The target was a WhiB family redox-sensing transcriptional regulator from Streptosporangium.

Target sequence: MAIAAAIRTWHDDAECRGIDHYVFANDTEPLPDGRPRPPYDDEEAKRYCRRCPVRERCLKDALDRRDFHLTRGGLNSDELRAESRRRVRRAAAAR

Starting nanobody (VHH), numbered sequentially along the chain: DVQLQASGGGSVQAGGSLRLSCVASQNIEQFPFMGWYRQVPGSQRERVALIHRDRTGYAGSVEGRFTISRDNAKNSIYLQMNNLKPEDSAVYYCRAAGRDSYWGQGTQVTVSS

Modelled complex:
């Protein structure tokens, strides 16, 4: 008897599963023409993340992969970059 | 060092369809984020559609009319544009992003009434 393993990842438990991911795409990255982007409202995206049972796992995944293109784990792109820098500084100080 | 070549633009009457292609010079599996953007002269570049890993997203102005897709074997992403409207006229740019962000040169789409 072959038992098919259930392939279930933490993504299957995410609050944002099935949601059009445009809501998580923030426009904080600079445009190639150098113009600043208008302010991005990340509140709807963060509302999903606040209810997400795997929020911390999602945040860890984004930071581990340096994947800062969407709001992940409750942090928008700028906040992810800042948190990534803080963690690098903390690791360097602990040496 | 990644180059993106966008193509498939052209002129079409309102209600028509076009399919844009964007071919990368390297394996696109290295990019967790890919997308299509458009820009009208004098305006900011607008994100129209995105793929992040296996999830997609669309600006409200194109939802239901445009479909982004990816073909890893051809190192390409596509934008199928149906039921085109004059307000869809723009230069369309593809973007691929991982650690760094790369942009194609753009392809003109012109929709006449």
């Amino acid at each position: 008897m072959a038992i098919a393993a259930a392939i279930r990842t933490w993504h299957d438990d995410a609050e944002c599963r099935g949601i059009d991911h445009y809501v998580f795409a923030n426009d904080t990255e600079p445009l190639p023409d150098g113009r600043p982007r208008p302010p991005y409202d990340d509140e709807e995206a963060k509302r999903y993340c606040r209810r997400c049972p795997v929020r911390e796992r999602c945040l860890k995944d984004a930071l581990d992969r340096r994947d800062f293109h969407l709001t992940r784990g409750g942090l928008n792109s700028d906040e992810l970059r800042a948190e990534s820098r803080r963690r690098v500084r903390r690791a360097a100080a602990a040496r | 060092d990644v180059q993106l070549q966008a193509s498939g633009g052209g002129s079409v009457q309102a209600g028509g369809s076009l399919r844009l292609s964007c071919v990368a010079s390297q394996n696109i599996e290295q990019f967790p984020f890919m997308g299509w953007y458009r820009q009208v002269p004098g305006s900011q570049r607008e994100r129209v559609a995105l793929i992040h890993r296996d999830r997609t997203g669309y600006a409200g102005s194109v939802e239901g009319r445009f479909t982004i897709s990816r073909d890893n074997a051809k190192n390409s992403i596509y934008l199928q544009m149906n039921n085109l409207k004059p307000e869809d006229s723009a230069v369309y740019y593809c973007r691929a992003a991982g650690r760094d962000s790369y942009w194609g040169q753009g392809t003109q789409v012109t929709v006449s009434s």

All structures and binding changes reported here were predicted by computation, and none was measured.

## Round 1: R53G

With R53G in the binder's CDR2, predicted binding was about equal to that of the starting design, which remained the incumbent. R53 had formed a salt bridge with target D67 while lying near the positively charged target R65 and R72. Glycine made no steady contact, and binder R99 no longer approached target R66. The lost attraction and the relieved repulsion may have roughly cancelled.

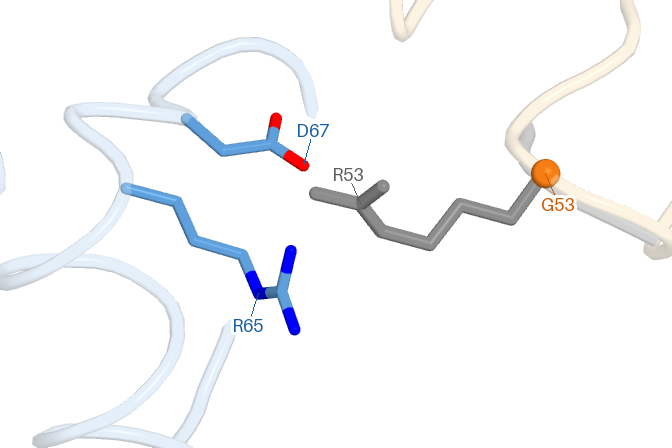
R53G with target R65 and D67; in close-ups, the old side chain is gray, the new one orange and target residues blue. These views use one predicted model apiece and draw its polar contacts as dashes; the text goes by what most predictions agree on, which may be fewer bonds.

## Round 2: Y58D

The predicted effect of Y58D in CDR2 was strongly detrimental. Y58 had hydrogen-bonded to target D20 through its backbone, whereas the variant could not be placed reliably on the target. Aspartate retains those backbone atoms, so the tyrosine side chain may have helped to position them.

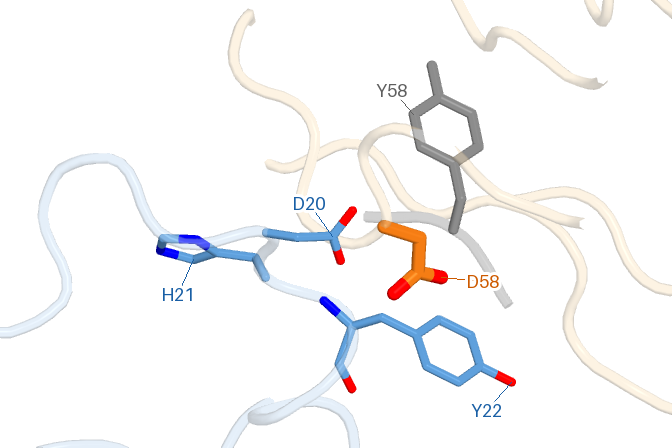
Y58D overlaid on the incumbent's pose, with target D20, H21 and Y22.

## Round 3: H52R

H52R in CDR2 greatly reduced modelled target engagement. H52 had hydrogen-bonded to target D67 and rested against both D67 and L70, and no dependable pose emerged with arginine. Although arginine can pair with aspartate, this site may require the compact shape of the histidine ring.

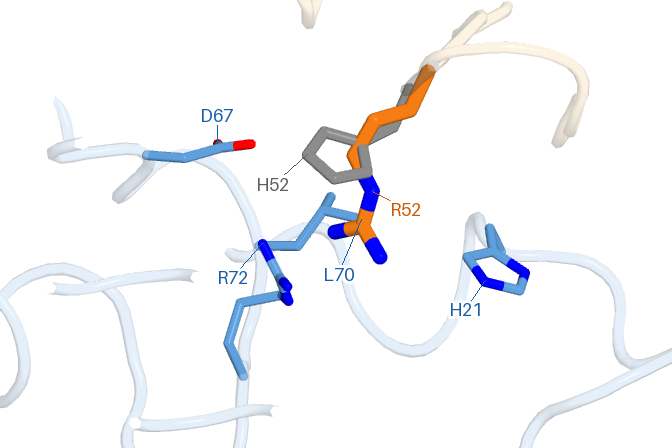
H52R overlaid on the incumbent's pose, with target H21, D67, L70 and R72.

## Round 4: H52D and R53D

With H52D and R53D together in CDR2, the binder was predicted to bind far worse, and its position became uncertain. Both original residues had made polar contacts with target D67, which the new carboxylates might repel. Since removing the R53 side chain had been tolerated, loss of the histidine or the added negative charge was a likelier cause, but these were not separated.

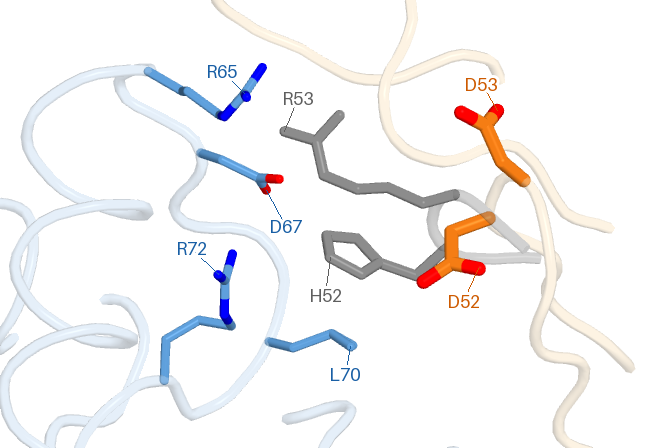
H52D and R53D overlaid on the incumbent's pose, with target R65, D67, L70 and R72.

## Round 5: L50F and R99A

The combined effect of L50F in CDR2 and R99A in CDR3 on computed binding was highly unfavorable, leaving no credible binding mode. L50 had lain against target Y22, and R99 near the like-charged target R66. Alanine should have eased that repulsion, while phenylalanine may have crowded Y22, but neither substitution was tested alone.

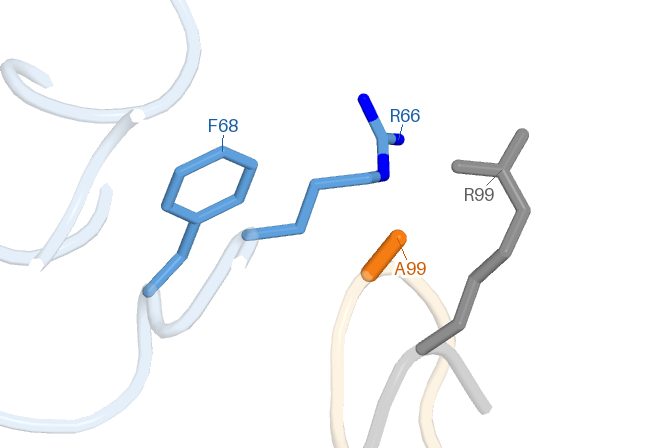
R99A with target R66 and F68.

## Round 6: G98F

G98F in CDR3 left predicted engagement comparable to the incumbent's and was not retained. The backbone hydrogen bond from position 98 to target H69 persisted, and the ring added no steady contact. Elsewhere, binder R55 gained a hydrogen bond to target H21, while framework R47 lost its salt bridge with target D27. Position 98 appeared to contribute mainly through its backbone.

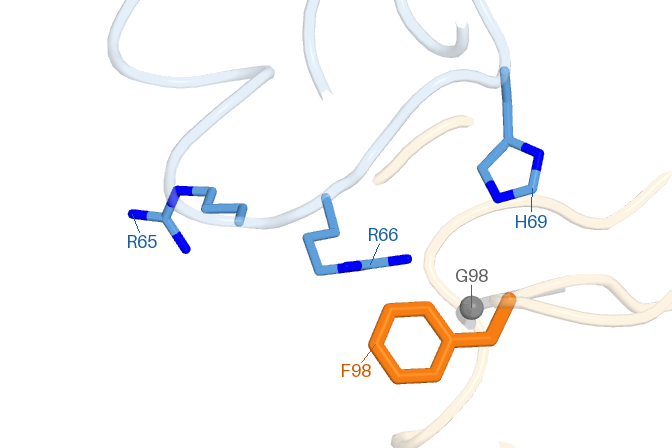
G98F with target R65, R66 and H69.

## Round 7: P32Y and D100N

When P32Y in CDR1 was combined with D100N in CDR3, much poorer binding was predicted, without a well-defined complex. Binder P32 had sat against target D67, whereas D100 had no steady partner. Replacing a small, rigid proline with tyrosine may have disturbed CDR1, although an indirect effect of D100N could not be excluded.

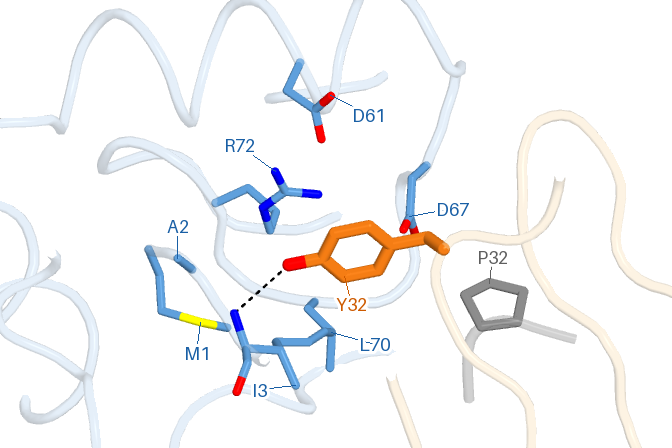
P32Y with nearby target residues, including D61, D67, L70 and R72.

## Round 8: S101I

The modelled effect of S101I in CDR3 was detrimental. Serine had only grazed target E29, and isoleucine made no steady contact. Binder R47 gained a hydrogen bond to the backbone of target Y22, and binder R53 and R99 were no longer near target R72 and R66, respectively. However, binder G98 lost its backbone hydrogen bond to target H69, suggesting that the larger hydrophobic side chain had shifted CDR3.

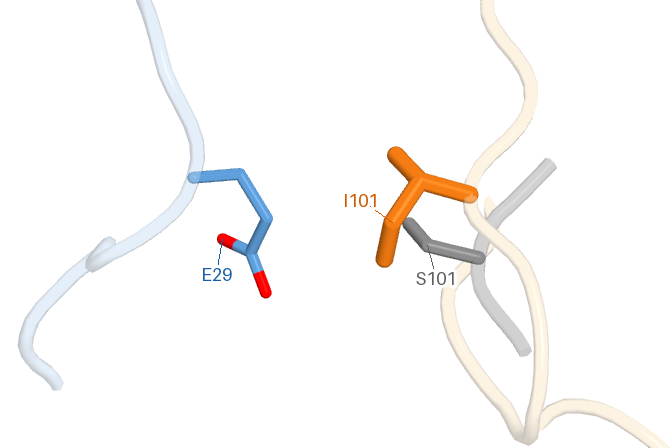
S101I with target E29.

## Round 9: R95H

R95H in CDR3 sharply lowered computed engagement, and the model found no reliable pose. R95 had formed a salt bridge with target E29. Histidine is shorter and mostly uncharged at neutral pH, so it probably could not sustain that pairing.

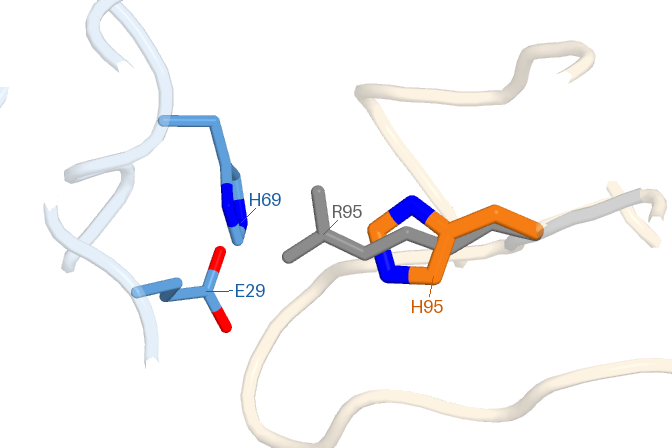
R95H overlaid on the incumbent's pose, with target E29 and H69.

## Round 10: R55D and S101Y

With R55D in CDR2 and S101Y in CDR3, the binder was expected to bind far worse, and its placement was unresolved. R55 had leaned on target H21, and S101 had only brushed target E29. The pair shortened one side chain and reversed its charge while enlarging the other, and either change could have been responsible.

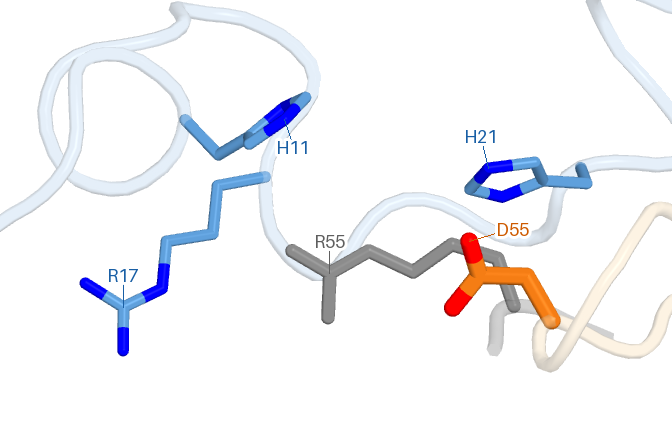
R55D with target H11, R17 and H21.

## Round 11: T56S and S101L

The predicted effect of T56S in CDR2 with S101L in CDR3 was severely detrimental, yielding no trustworthy pose. T56 had shared a backbone-to-backbone hydrogen bond with target H21, which serine could in principle preserve. Leucine again added bulk at position 101, near target E29, but the former contacts did not explain so large a loss.

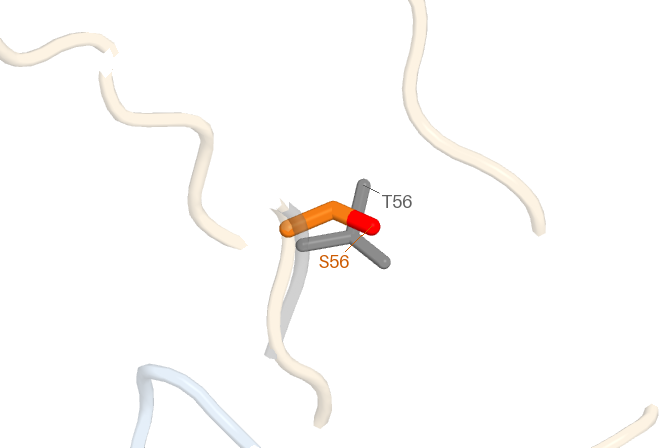
T56S, with no target residue close enough to be drawn.

## Round 12: T56A and G57S

Together, T56A and G57S in CDR2 reduced modelled engagement markedly, with no settled binding mode. G57 had lightly touched target D20, H21 and Y22, between the backbone hydrogen bonds of binder T56 and Y58. Removing threonine's branched side chain or adding a side chain at position 57 may have disrupted this close backbone approach.

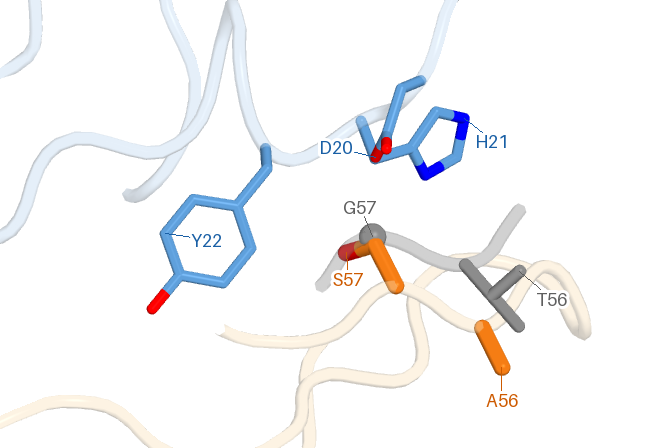
T56A and G57S with target D20, H21 and Y22.

## Round 13: R55T and Y58M

When R55T and Y58M were made in CDR2, predicted binding was far weaker and the complex poorly defined. R55 had contacted target H21, and the Y58 backbone had bonded to target D20. Neither replacement was acidic, so unwanted negative charge could not account for this result. Loss of the long arginine, the aromatic ring or both may have mattered.

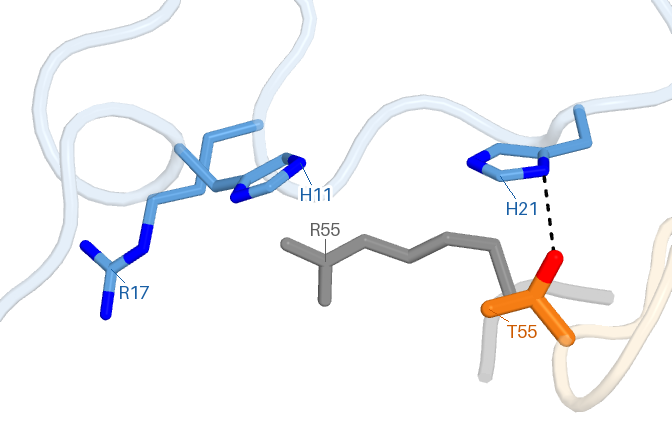
R55T with target H11, R17 and H21.

## Round 14: P32T and G57D

The joint effect of P32T in CDR1 and G57D in CDR2 on computed binding was strongly adverse, and no pose was dependable. The pair removed the proline beside target D67 and introduced a carboxylate near target D20, H21 and Y22. Both proline and glycine shape the backbone in distinctive ways, so either loop may have been distorted.

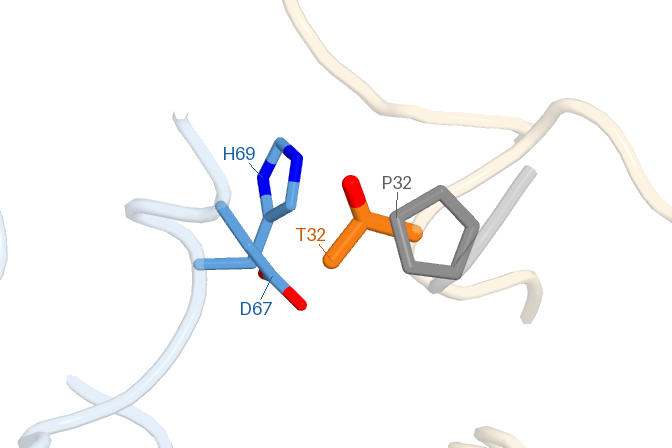
P32T overlaid on the incumbent's pose, with target D67 and H69.

## Round 15: F33G

F33G in CDR1 greatly diminished predicted engagement, and the binder no longer had a clear position. The phenylalanine ring had covered target H69 and L70. Glycine offered no replacement surface, which suggested that this packing helped to anchor the complex.

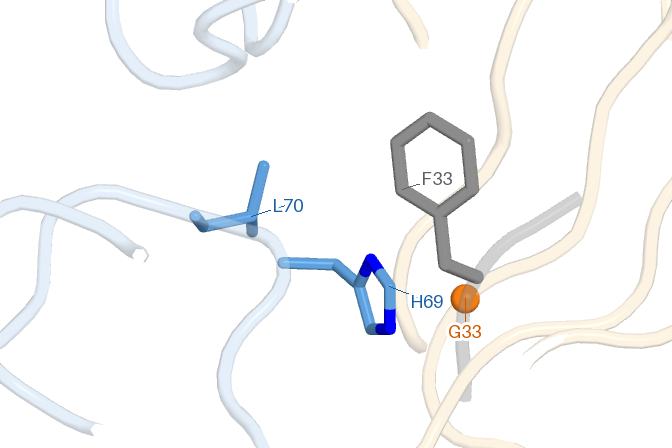
F33G with target H69 and L70.

## Round 16: G57Q

With G57Q alone in CDR2, the binder was predicted to bind far worse and could not be docked with confidence. Despite its light contact with target D20, H21 and Y22, glycine thus appeared important in itself. Lack of room for a side chain, or a backbone conformation suited to glycine, would also fit the serine and aspartate variants.

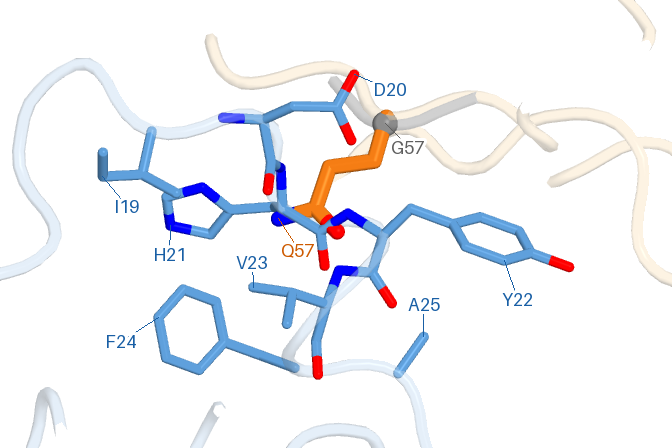
G57Q overlaid on the incumbent's pose, with target I19 through A25.

## Round 17: F33Y and A59V

The predicted effect of F33Y in CDR1 with A59V in CDR2 was favorable, and this variant became the incumbent. Y33 kept the aromatic contact with target H69 and L70, and V59, like alanine, lay against target Y22. Binder R53 lost its salt bridge with target D67 but also its proximity to target R72, and binder R99 was no longer near target R66. Fuller packing or reduced repulsion may have helped, though neither substitution could be credited individually.

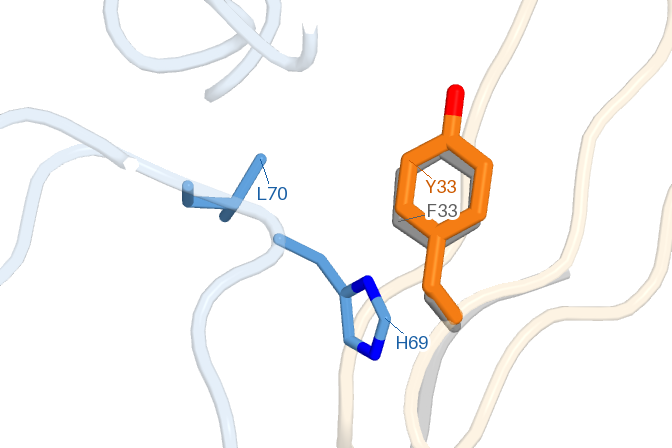
F33Y with target H69 and L70.

## Round 18: R53F

R53F in CDR2 improved modelled engagement over the new incumbent and was carried forward. In that incumbent, R53 had touched and hydrogen-bonded to target H11, whereas F53 lay against target R65. Binder R99 now contacted target R66 despite their like charges, and binder H52 lost its packing against target D67. An uncharged ring can rest on an arginine without repulsion, which may explain why phenylalanine helped where glycine, on the starting design, had been neutral.

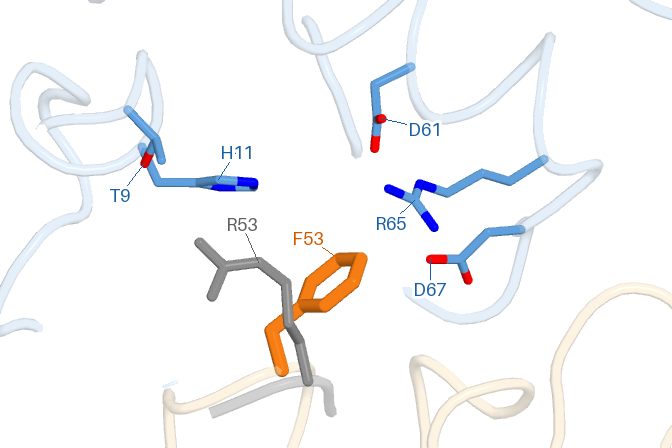
R53F with target T9, H11, D61, R65 and D67.

## Round 19: Y58W

With Y58W in CDR2, predicted binding fell far below the incumbent's, and no reliable pose remained. Tryptophan retained both aromatic character and the backbone atoms that had bonded to target D20. Together with the aspartate and methionine variants, this suggested a need for tyrosine's particular size or hydroxyl group, which the backbone contact alone did not explain.

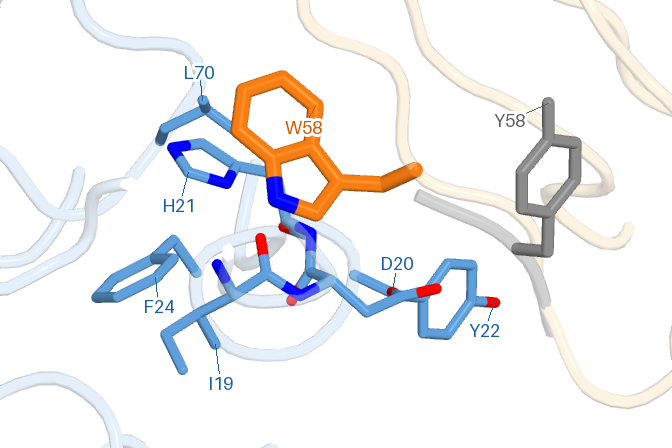
Y58W overlaid on the incumbent's pose, with target residues including D20, H21, Y22 and L70.

## Final design

The best design carried F33Y, R53F and A59V. It was predicted to bind far better than the starting nanobody, although its modelled interface was only moderately certain.

Final sequence: DVQLQASGGGSVQAGGSLRLSCVASQNIEQFPYMGWYRQVPGSQRERVALIHFDRTGYVGSVEGRFTISRDNAKNSIYLQMNNLKPEDSAVYYCRAAGRDSYWGQGTQVTVSS

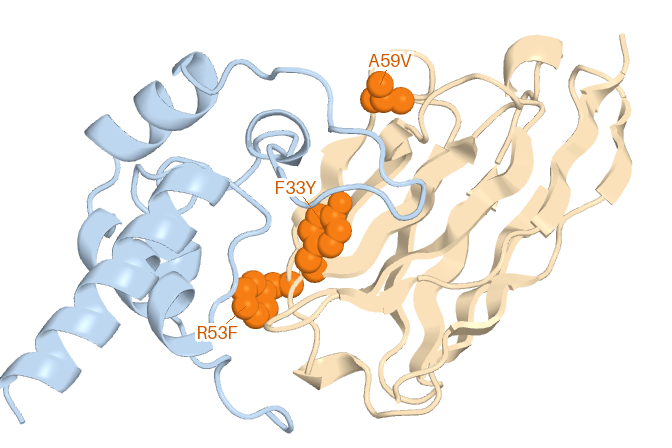
The final complex, with the target in pale blue, the binder in pale orange and side chains that differ from the start as orange spheres.

## Features favored by the target

The predictions favored a close CDR2 backbone approach to target D20 and H21, with binder T56, G57 and Y58 preserved. Around this segment, binder L50 and V59 packed against target Y22, and binder R55 against target R17 and H21. The evidence was most direct for glycine at 57 and tyrosine at 58, since the other positions were changed only in pairs.

Along the target stretch from R65 to R72, the predictions favored an aromatic residue at binder position 33 against H69 and L70, histidine at 52 bonding to D67, and phenylalanine at 53 against R65. Binder P32 also contacted D67. In CDR3, they favored arginine at 95, which paired with target D27 and E29 in the final model, an intact backbone bond from position 98 to target H69, and a small serine at 101. Framework Q39, S43, Q44, R45, R47 and W103 also contacted the target between Y22 and P36, but were never varied.

The predictions argued against adding a side chain at binder position 57, removing the ring at 33, enlarging 101, or replacing H52, Y58 or R95. They favored preserving these features while adding modest, uncharged packing surface at existing contacts.